# Refining a minibinder against a SnoaL-like protein

The target was a SnoaL-like domain-containing protein from Alteromonadaceae, possibly one domain of the full protein.

Target sequence: MKKISYLAAALCCLSAAVLADTAAEVQMTIEKNNAYTKANMQSPADPTSAKGSMEFWSSGGLMQSVPASSPVQKFERFGLTPKHIHVITLEEGKSAVAMYYSEGAYQPEGMALTSNYLTRVTEVYVKESGKWKVRVAHFSPVSGGEGTKQTSLD

The binding site combined strands bearing aromatic and aliphatic side chains with loops rich in serine, glycine and proline. The binder was a helical protein of 66 residues ending in a short tail.

Starting binder: SEEDRLYRALRRNLRRMTREQRARFLRKRGIEIGPDGELTPRGERALRKWLRKNAETFKYQFRWPL

Here is the predicted structure of the unmutated complex.
Amino acid sequence: MKKISYLAAALCCLSAAVLADTAAEVQMTIEKNNAYTKANMQSPADPTSAKGSMEFWSSGGLMQSVPASSPVQKFERFGLTPKHIHVITLEEGKSAVAMYYSEGAYQPEGMALTSNYLTRVTEVYVKESGKWKVRVAHFSPVSGGEGTKQTSLD
Amino acid sequence: SEEDRLYRALRRNLRRMTREQRARFLRKRGIEIGPDGELTPRGERALRKWLRKNAETFKYQFRWPL
């Protein structure tokens, strides 16, 4: 009876450790990419899945189909920090969803400074060739509302 | 249109720049500005033409953030 109970507990612990590995890896990827951008004033060269990424940007506009070869972003100032990162493993070692807030200030090269920036982030990560890549991204302002009235769309 | 939305996003960003930043941005691209630092009608047409030629690369200035 007690030996069977210890084996069941051991199996549960192994399962938990495996799930934590994917979530920890994705969180580390988000933090590493952020730290890279802060250190270099430039985004990492290869954050996007080889299959591309489908994205909504907080700057507005329609859905964007972003190829893996998309340009790196360069900054005059970059002080955004991902906060309250939650990672939900979809398939261990293969896919996960990260949700977090991005907060701070930033200034793309040659563009206006944005201060007091706060946005909600959802990203789908897939593992490709040992690295976690973004396959889907959705960025939205924290402010609520009724949406944008349609005035000129067909 | 998508071009019109990108143009409006660019115009909003230009209004948020300092006068010096805006002048640098526009003059670097050969775009006419008036004495008050605002786009002239010719400048507006030139900016829209520049954007049409450069939109596919330039739109990434508005990617998300990182």
């Amino acid at each position: 009876m007690k030996k069977i109970s210890y084996l069941a507990a051991a199996l549960c612990c192994l399962s938990a450790a495996v799930l934590a590995d994917t979530a920890a890896e994705v969180q580390m990827t988000i933090e590493k990419n952020n730290a890279y951008t802060k250190a270099n004033m430039q985004s990492p060269a290869d954050p996007t899945s080889a299959k591309g990424s489908m994205e909504f940007w907080s700057s507005g506009g329609l859905m964007q189909s972003v190829p893996a070869s998309s340009p790196v972003q360069k900054f005059e100032r970059f002080g955004l920090t991902p906060k309250h990162i939650h990672v939900i493993t979809l398939e261990e070692g293969k896919s996960a969803v990260a949700m977090y807030y991005s907060e701070g200030a930033y200034q793309p090269e040659g563009m206006a400074l944005t201060s007091n920036y706060l946005t909600r982030v959802t990203e789908v990560y897939v593992k490709e060739s040992g690295k976690w890549k973004v396959r889907v991204a959705h960025f939205s302002p924290v402010s609520g509302g009724e949406g944008t009235k349609q005035t000129s769309l067909d | 249109s998508e071009e019109d939305r990108l143009y409006r996003a660019l115009r909003r960003n230009l209004r948020r720049m300092t006068r010096e930043q805006r002048a640098r941005f526009l003059r670097k691209r050969g775009i006419e500005i008036g004495p008050d630092g605002e786009l002239t009608p010719r400048g507006e047409r030139a900016l829209r033409k520049w954007l049409r030629k450069n939109a596919e690369t330039f739109k990434y200035q508005f990617r998300w953030p990182l």

All structures were modelled, and all effects on binding were computed from them rather than measured. Each candidate was made from, and compared with, the best design so far, called the reference. Changes always refer to the binder.

## 1. Candidate E2D+M17N+P65D

In the starting binder, E2 hydrogen-bonded to target Q64, M17 lay against target M111 and A112, and P65 contacted target L80, Y117 and F139. With these changes, the complex was predicted to form far less readily. No reliable pose emerged. Placing polar and charged groups at two hydrophobic contacts may have been costly.

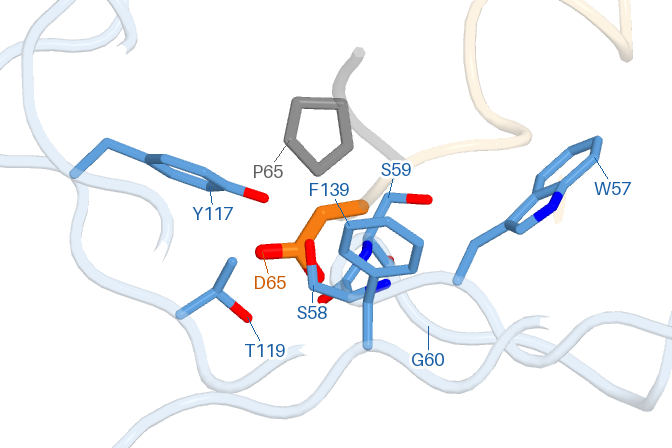
P65D is overlaid on the earlier pose near target S58, Y117 and F139, with the old side chain gray, the new one orange and target residues blue. In every panel, a dashed line is a polar contact in that particular model; the text counts only contacts that most of the models share.

## 2. Candidate Q21E+E32D+P65L

Binder Q21 grazed target Q107 and M111, E32 had no consistent partner, and P65 sat among the target's hydrophobic residues. The candidate's predicted interaction was much weaker than the reference's. Its placement was uncertain. Leucine preserved hydrophobic character at position 65, but may have been too bulky.

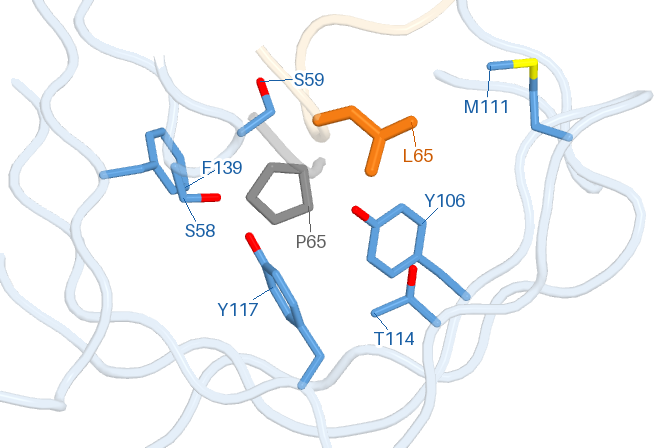
P65L is overlaid on the earlier pose near target Y106, Y117 and F139.

## 3. Candidate Q21H+K59L

Binder Q21 was peripheral, whereas K59 lay along target W57 and hydrogen-bonded to target Q64. In silico, the pair looked like a major downgrade. The model could not settle on a pose. Lysine offers a hydrocarbon stem and a polar tip, and leucine could plausibly replace only the stem.

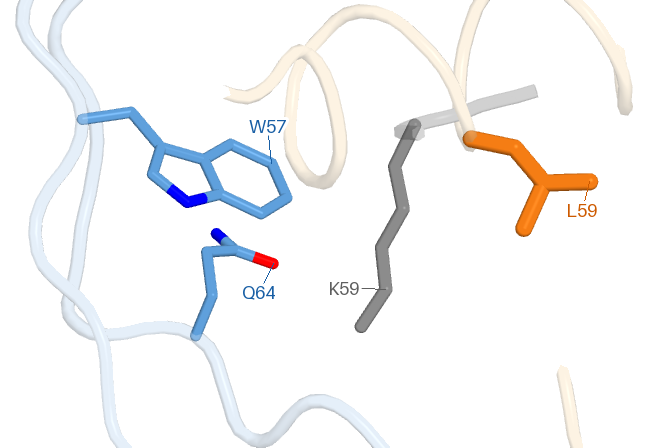
K59L is shown with target W57 and Q64.

## 4. Candidate F58Y+Q61L+W64K

Binder F58 rested on target M111, and Q61 brushed the same loop. Binder W64 contacted target F139 and hydrogen-bonded through its backbone to target S58. Complex formation was predicted to become much less favorable. No dependable pose remained. Exchanging an aromatic ring for a charge beside target F139 was one likely liability.

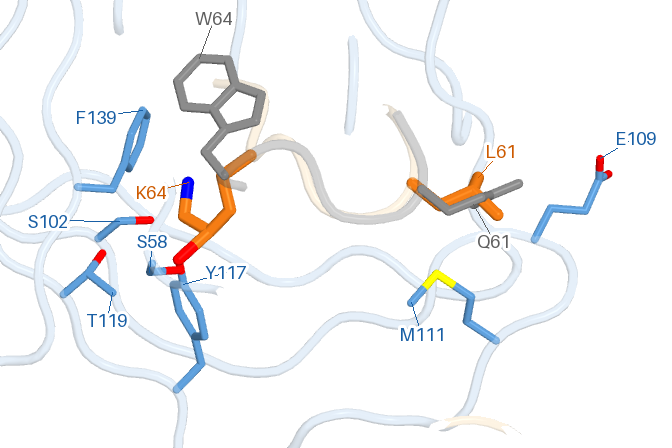
W64K and Q61L are shown with target S58, E109, M111 and F139.

## 5. Candidate N13Q+Q61R+F62Y

Binder N13 contacted target M111 and hydrogen-bonded to the backbone of target A112. Binder Q61 skimmed that loop, and F62 lay against target S59 and M111. The modelled interaction fell far short of the reference's. Without a trustworthy pose the cause stayed unclear, although three larger side chains may have crowded the loop.

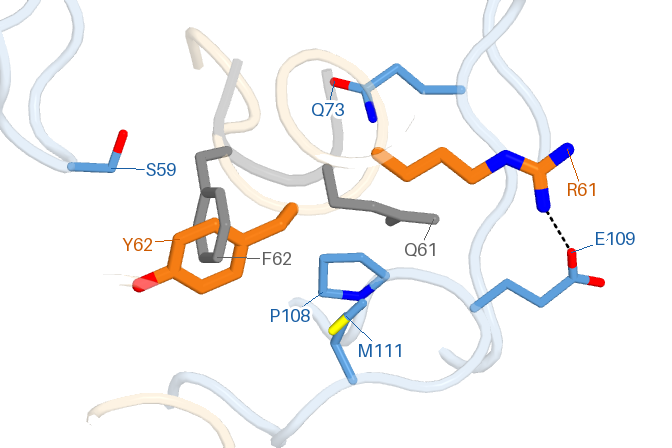
F62Y and Q61R are shown with target S59, E109 and M111.

## 6. Candidate F25I+L66W

Binder F25 lightly touched target G110 and M111, while the terminal L66 contacted target S43 and F78. Computationally, this was a large step backward. The binder found no well-defined position, perhaps because tryptophan needed more room than the tail had available.

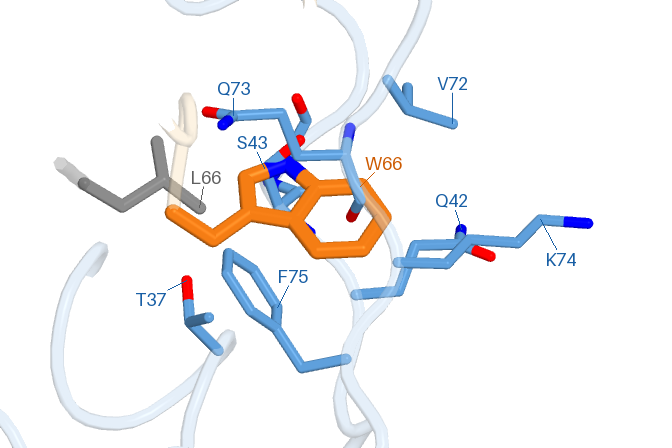
L66W is overlaid on the earlier pose near target S43, Q73 and F75.

## 7. Candidate R16Y+F62I+P65S

Binder R16 hydrogen-bonded to target T114 and the backbone of target L113. Binder F62 contacted target S59 and M111, and P65 contacted target L80, Y117 and F139. With these changes, the complex was predicted to form more readily, and the candidate became the reference.

The pose shifted, leaving binder Y16 and I62 only lightly engaged. The backbone of binder S65 hydrogen-bonded to target S58, S59 and Y106. Binder R5 and R63 gained bonds to the backbone of target S59, while bonds from binder E2 to target Q64 and from binder R63 to target T48 disappeared.

Unlike proline, serine has a backbone NH, and its small size may have let the tail settle closer. Credit could not, however, be divided among the three changes.

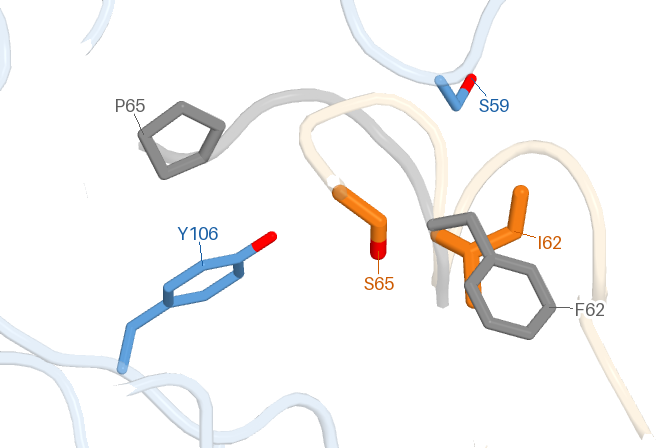
P65S and F62I are shown with target S59 and Y106, with the old binder overlaid on the new pose.

## 8. Candidate R5N+M17D+Y60F

Binder R5 now bonded to the backbone of target S59, M17 covered target M111 and A112, and Y60 contacted target W57, V66, S70 and P71. Predicted binding was much weaker than for the reference. No credible pose was obtained. Asparagine's shorter reach, a charge on a hydrophobic patch and the missing hydroxyl could each have contributed.

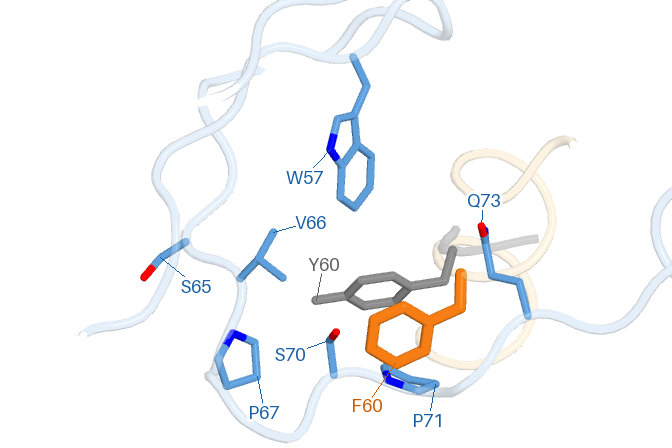
Y60F is overlaid on the earlier pose near target W57, V66, S70 and P71.

## 9. Candidate M17Q+F25Y+R63I

Binder M17 and, marginally, F25 touched target M111. Binder R63 lay against target W57 and formed backbone hydrogen bonds with target S58 and S59. In silico, the set appeared to be a severe downgrade. The pose was unresolved. Isoleucine, branched close to the main chain, may have disturbed the backbone pairing.

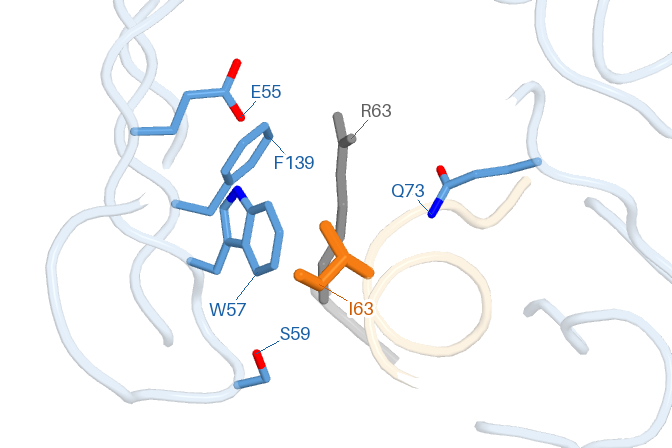
R63I is overlaid on the earlier pose near target E55, W57 and S59.

## 10. Candidate N13L+L66V

Binder N13 hydrogen-bonded to the backbone of target A112, and L66 had moved against target Y117 and P141. The complex was expected to form far less readily. The model gave no firm placement. Leucine could not supply the side-chain hydrogen bond, and valine may have been too short to retain the tail's packing.

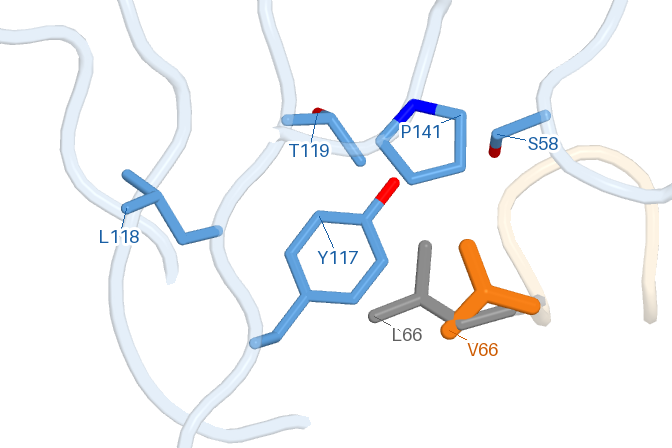
L66V is shown with target Y117, T119 and P141.

## 11. Candidate I62L+S65R

Binder I62 grazed target S59, while the backbone of S65 bonded to target S58, S59 and Y106. The computed interaction was far weaker than the reference's.

In a shifted pose, binder L62 contacted target M111, and binder R65 kept the bond to target S58 but not the others. Binder R5 lost its contacts with target S59 through G61, and binder R24 approached the like-charged target R77. Arginine was probably too large for position 65, consistent with the earlier leucine result.

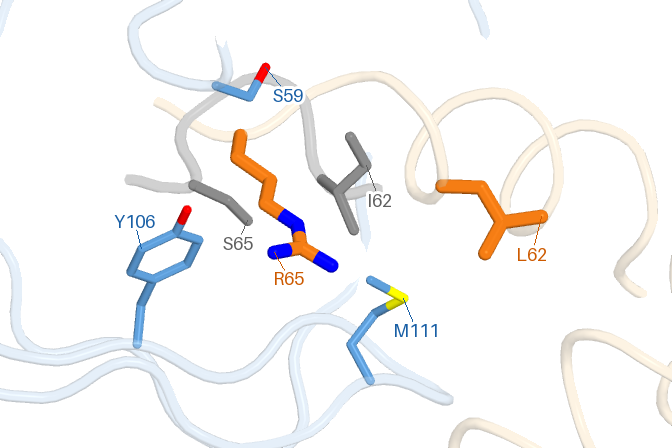
S65R and I62L are shown with target S59, Y106 and M111.

## 12. Candidate Q61H+I62M

Binder Q61 now hydrogen-bonded to the backbone of target E109 and contacted target M111, whereas I62 made little contact. The calculation indicated a substantial downgrade. No convincing pose appeared. Histidine's rigid ring may not have reproduced glutamine's bonding geometry, though an effect of methionine could not be excluded.

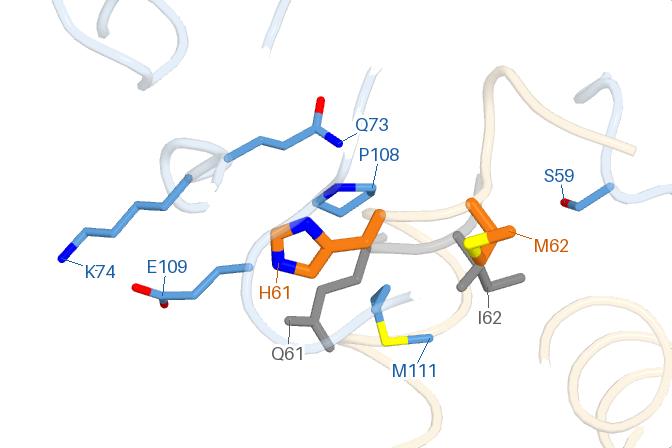
Q61H and I62M are shown with target S59, E109 and M111.

## 13. Candidate Q21S+W64F+L66I

Binder Q21 bonded to the backbone of target M111. Binder W64 nestled among target F75, L80, Y106, Y117 and F139, and L66 contacted target Y117 and P141. Upon these changes, predicted complex formation declined sharply.

Binder S21 had no lasting contact, while I66 retained leucine's partners. Binder F64 kept its backbone bonds but packed only against target Q73 and F139, and binder S65 lost its bond to target Y106. The smaller ring apparently could not fill the aromatic pocket.

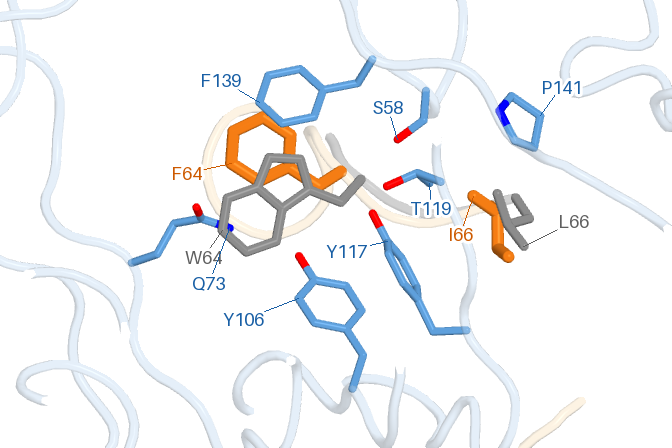
W64F and L66I are shown with target Y106, Y117, F139 and P141.

## 14. Candidate E2K+R5L

Binder E2 lightly touched target G61 and Q64, while R5 lay over target G60 and G61 and bonded to the backbone of target S59. The candidate was predicted to bind much more weakly than the reference.

Both new side chains contacted target L62, and binder R12 took over bonding to target S59, but binder S65 lost its bond to target S58. Hydrophobic contact seemed a poor substitute for arginine's hold on this glycine-rich loop.

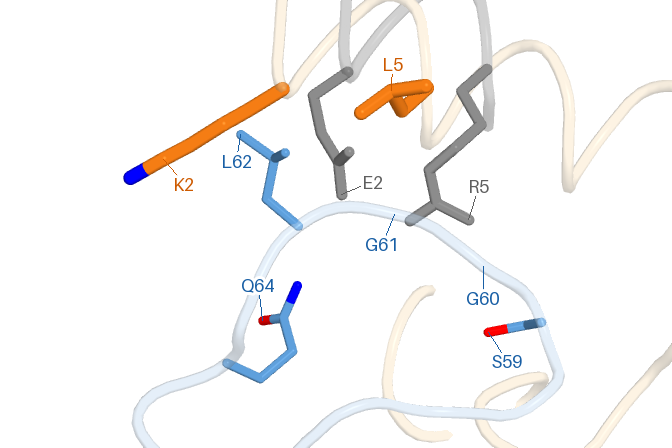
R5L and E2K are shown with target S59, G60, G61 and L62.

## 15. Candidate Q21W+K59V

Binder Q21 bonded to the backbone of target M111, and K59 spanned target W57 and Q64. In silico, this looked like a steep downgrade. The pose was poorly determined. Like leucine before it, valine lacked lysine's polar tip, although the bulky tryptophan offered another explanation.

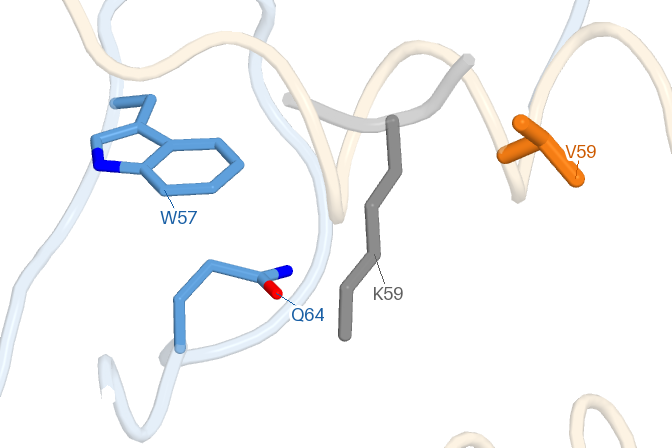
K59V is shown with target W57 and Q64.

## 16. Candidate E2D+F58L+L66I

Binder E2 was marginal, F58 rested on target M111, and L66 contacted target Y117 and P141. The complex was predicted to assemble far less readily.

Binder L58 and I66 kept those partners, and D2 gained hydrogen bonds to target L62 and Q64. Elsewhere, bonds from binder R5 to target S59 and from binder S65 to target S58 vanished. These indirect losses may have mattered, since the local contacts did not explain the decline.

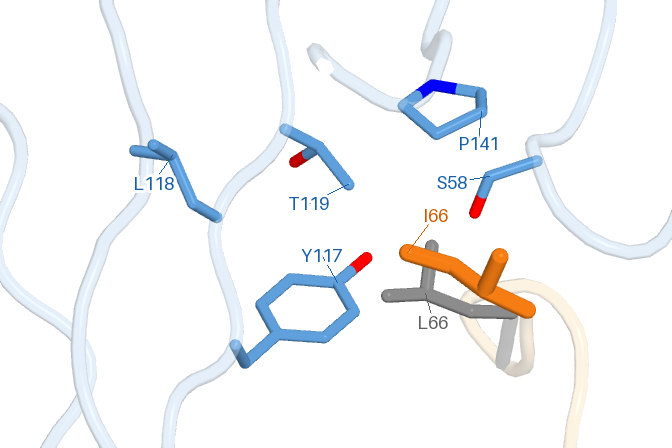
L66I is shown with target Y117, T119 and P141.

## 17. Candidate R5Q+Y60D+R63V

Binder R5 and R63 both bonded to target S59, while Y60 and R63 both lay against target W57. The expected interaction was far below the reference's. No reliable arrangement was found. Shortening all three side chains probably stripped too much contact from this region.

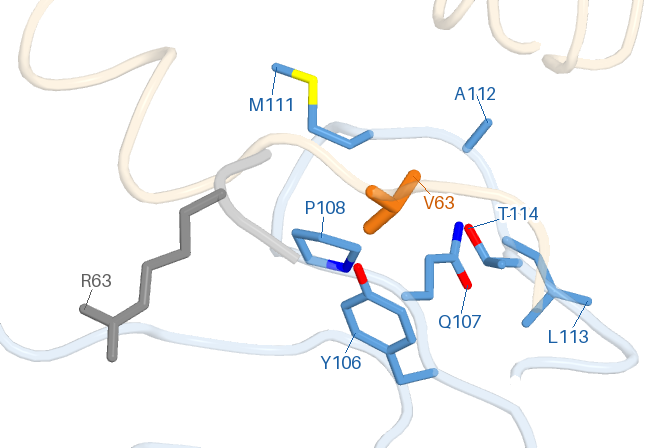
R63V is overlaid on the earlier pose near target Y106, P108 and M111.

## 18. Candidate N13Q+Q21E

Binder N13 and Q21 hydrogen-bonded to the backbones of target A112 and M111, respectively. The calculation indicated an upgrade, and the candidate became the reference.

Binder Q13 preserved the bond to target A112, while E21 bonded to target Q107, whose amide can donate to a carboxylate. Binder R5 gained a bond to the backbone of target G60, and binder S65 gained a side-chain bond to target Y106 while losing its backbone bond to target S58.

Both changes had appeared separately in the much poorer candidates 2 and 5. Their companions there, or the earlier pose, may have masked any benefit.

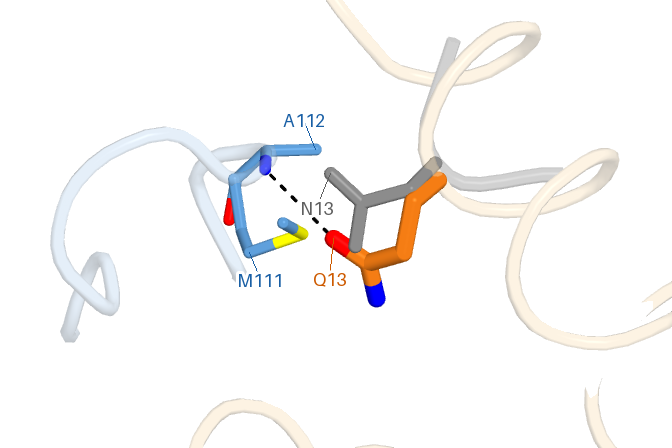
N13Q is shown with target M111 and A112.

## 19. Candidate T18Y+I62Q+W64M

Binder T18 grazed target Q150, I62 now contacted target M111, and W64 occupied the aromatic pocket, also reaching target F78. With these changes, predicted complex formation was much poorer. The model yielded no secure pose. Methionine, though hydrophobic, lacked tryptophan's broad flat surface, a likely handicap in this pocket.

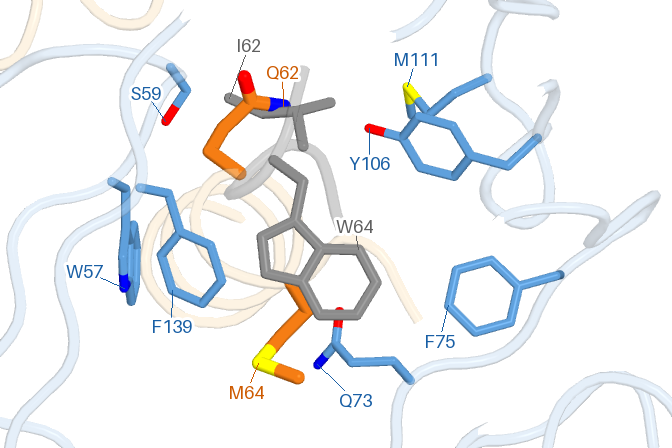
W64M and I62Q are overlaid on the earlier pose near target F75, Y106, M111 and F139.

## The resulting design

Candidate 18 was the best overall, carrying N13Q+R16Y+Q21E+F62I+P65S. It was predicted to bind far better than the starting design, with a confidently modelled interface.

Final binder: SEEDRLYRALRRQLRYMTREERARFLRKRGIEIGPDGELTPRGERALRKWLRKNAETFKYQIRWSL

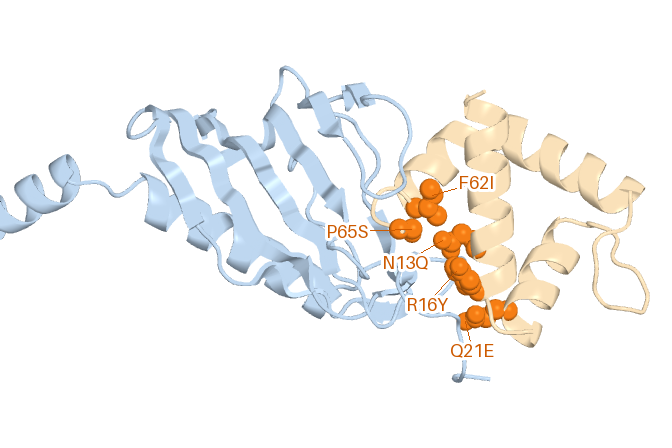
The final complex is shown with the target pale blue, the binder pale orange and side chains that differ from the start as orange spheres.

## What the predictions favored

Because changes always came in groups, preferences at individual positions remained inferences. The predictions favored an interface centered on the binder's last helix and tail. Binder W64 supplied a large aromatic ring to the pocket of target F75, F78, L80, Y106, Y117 and F139. Beside it, small, polar S65 bonded to target S59 and Y106, and aliphatic L66 covered target Y117 and P141. Binder K59, Y60 and R63 presented long or aromatic side chains to target W57, with lysine also reaching target Q64.

Two target loops provided further support. The loop around target M111 suited hydrophobic binder residues M17, F58 and I62, bordered by hydrogen bonds from binder Q13, E21 and Q61 to target A112, Q107 and E109, respectively. The glycine-rich loop suited a long hydrogen-bond donor, binder R5.

The predictions disfavored candidates with a smaller side chain at binder position 64, a bulky or charged one at 65, a polar one at 17, or shorter ones at 5, 59 and 63. Even conservative changes warranted caution when accompanied by lost hydrogen bonds to target S58 and S59.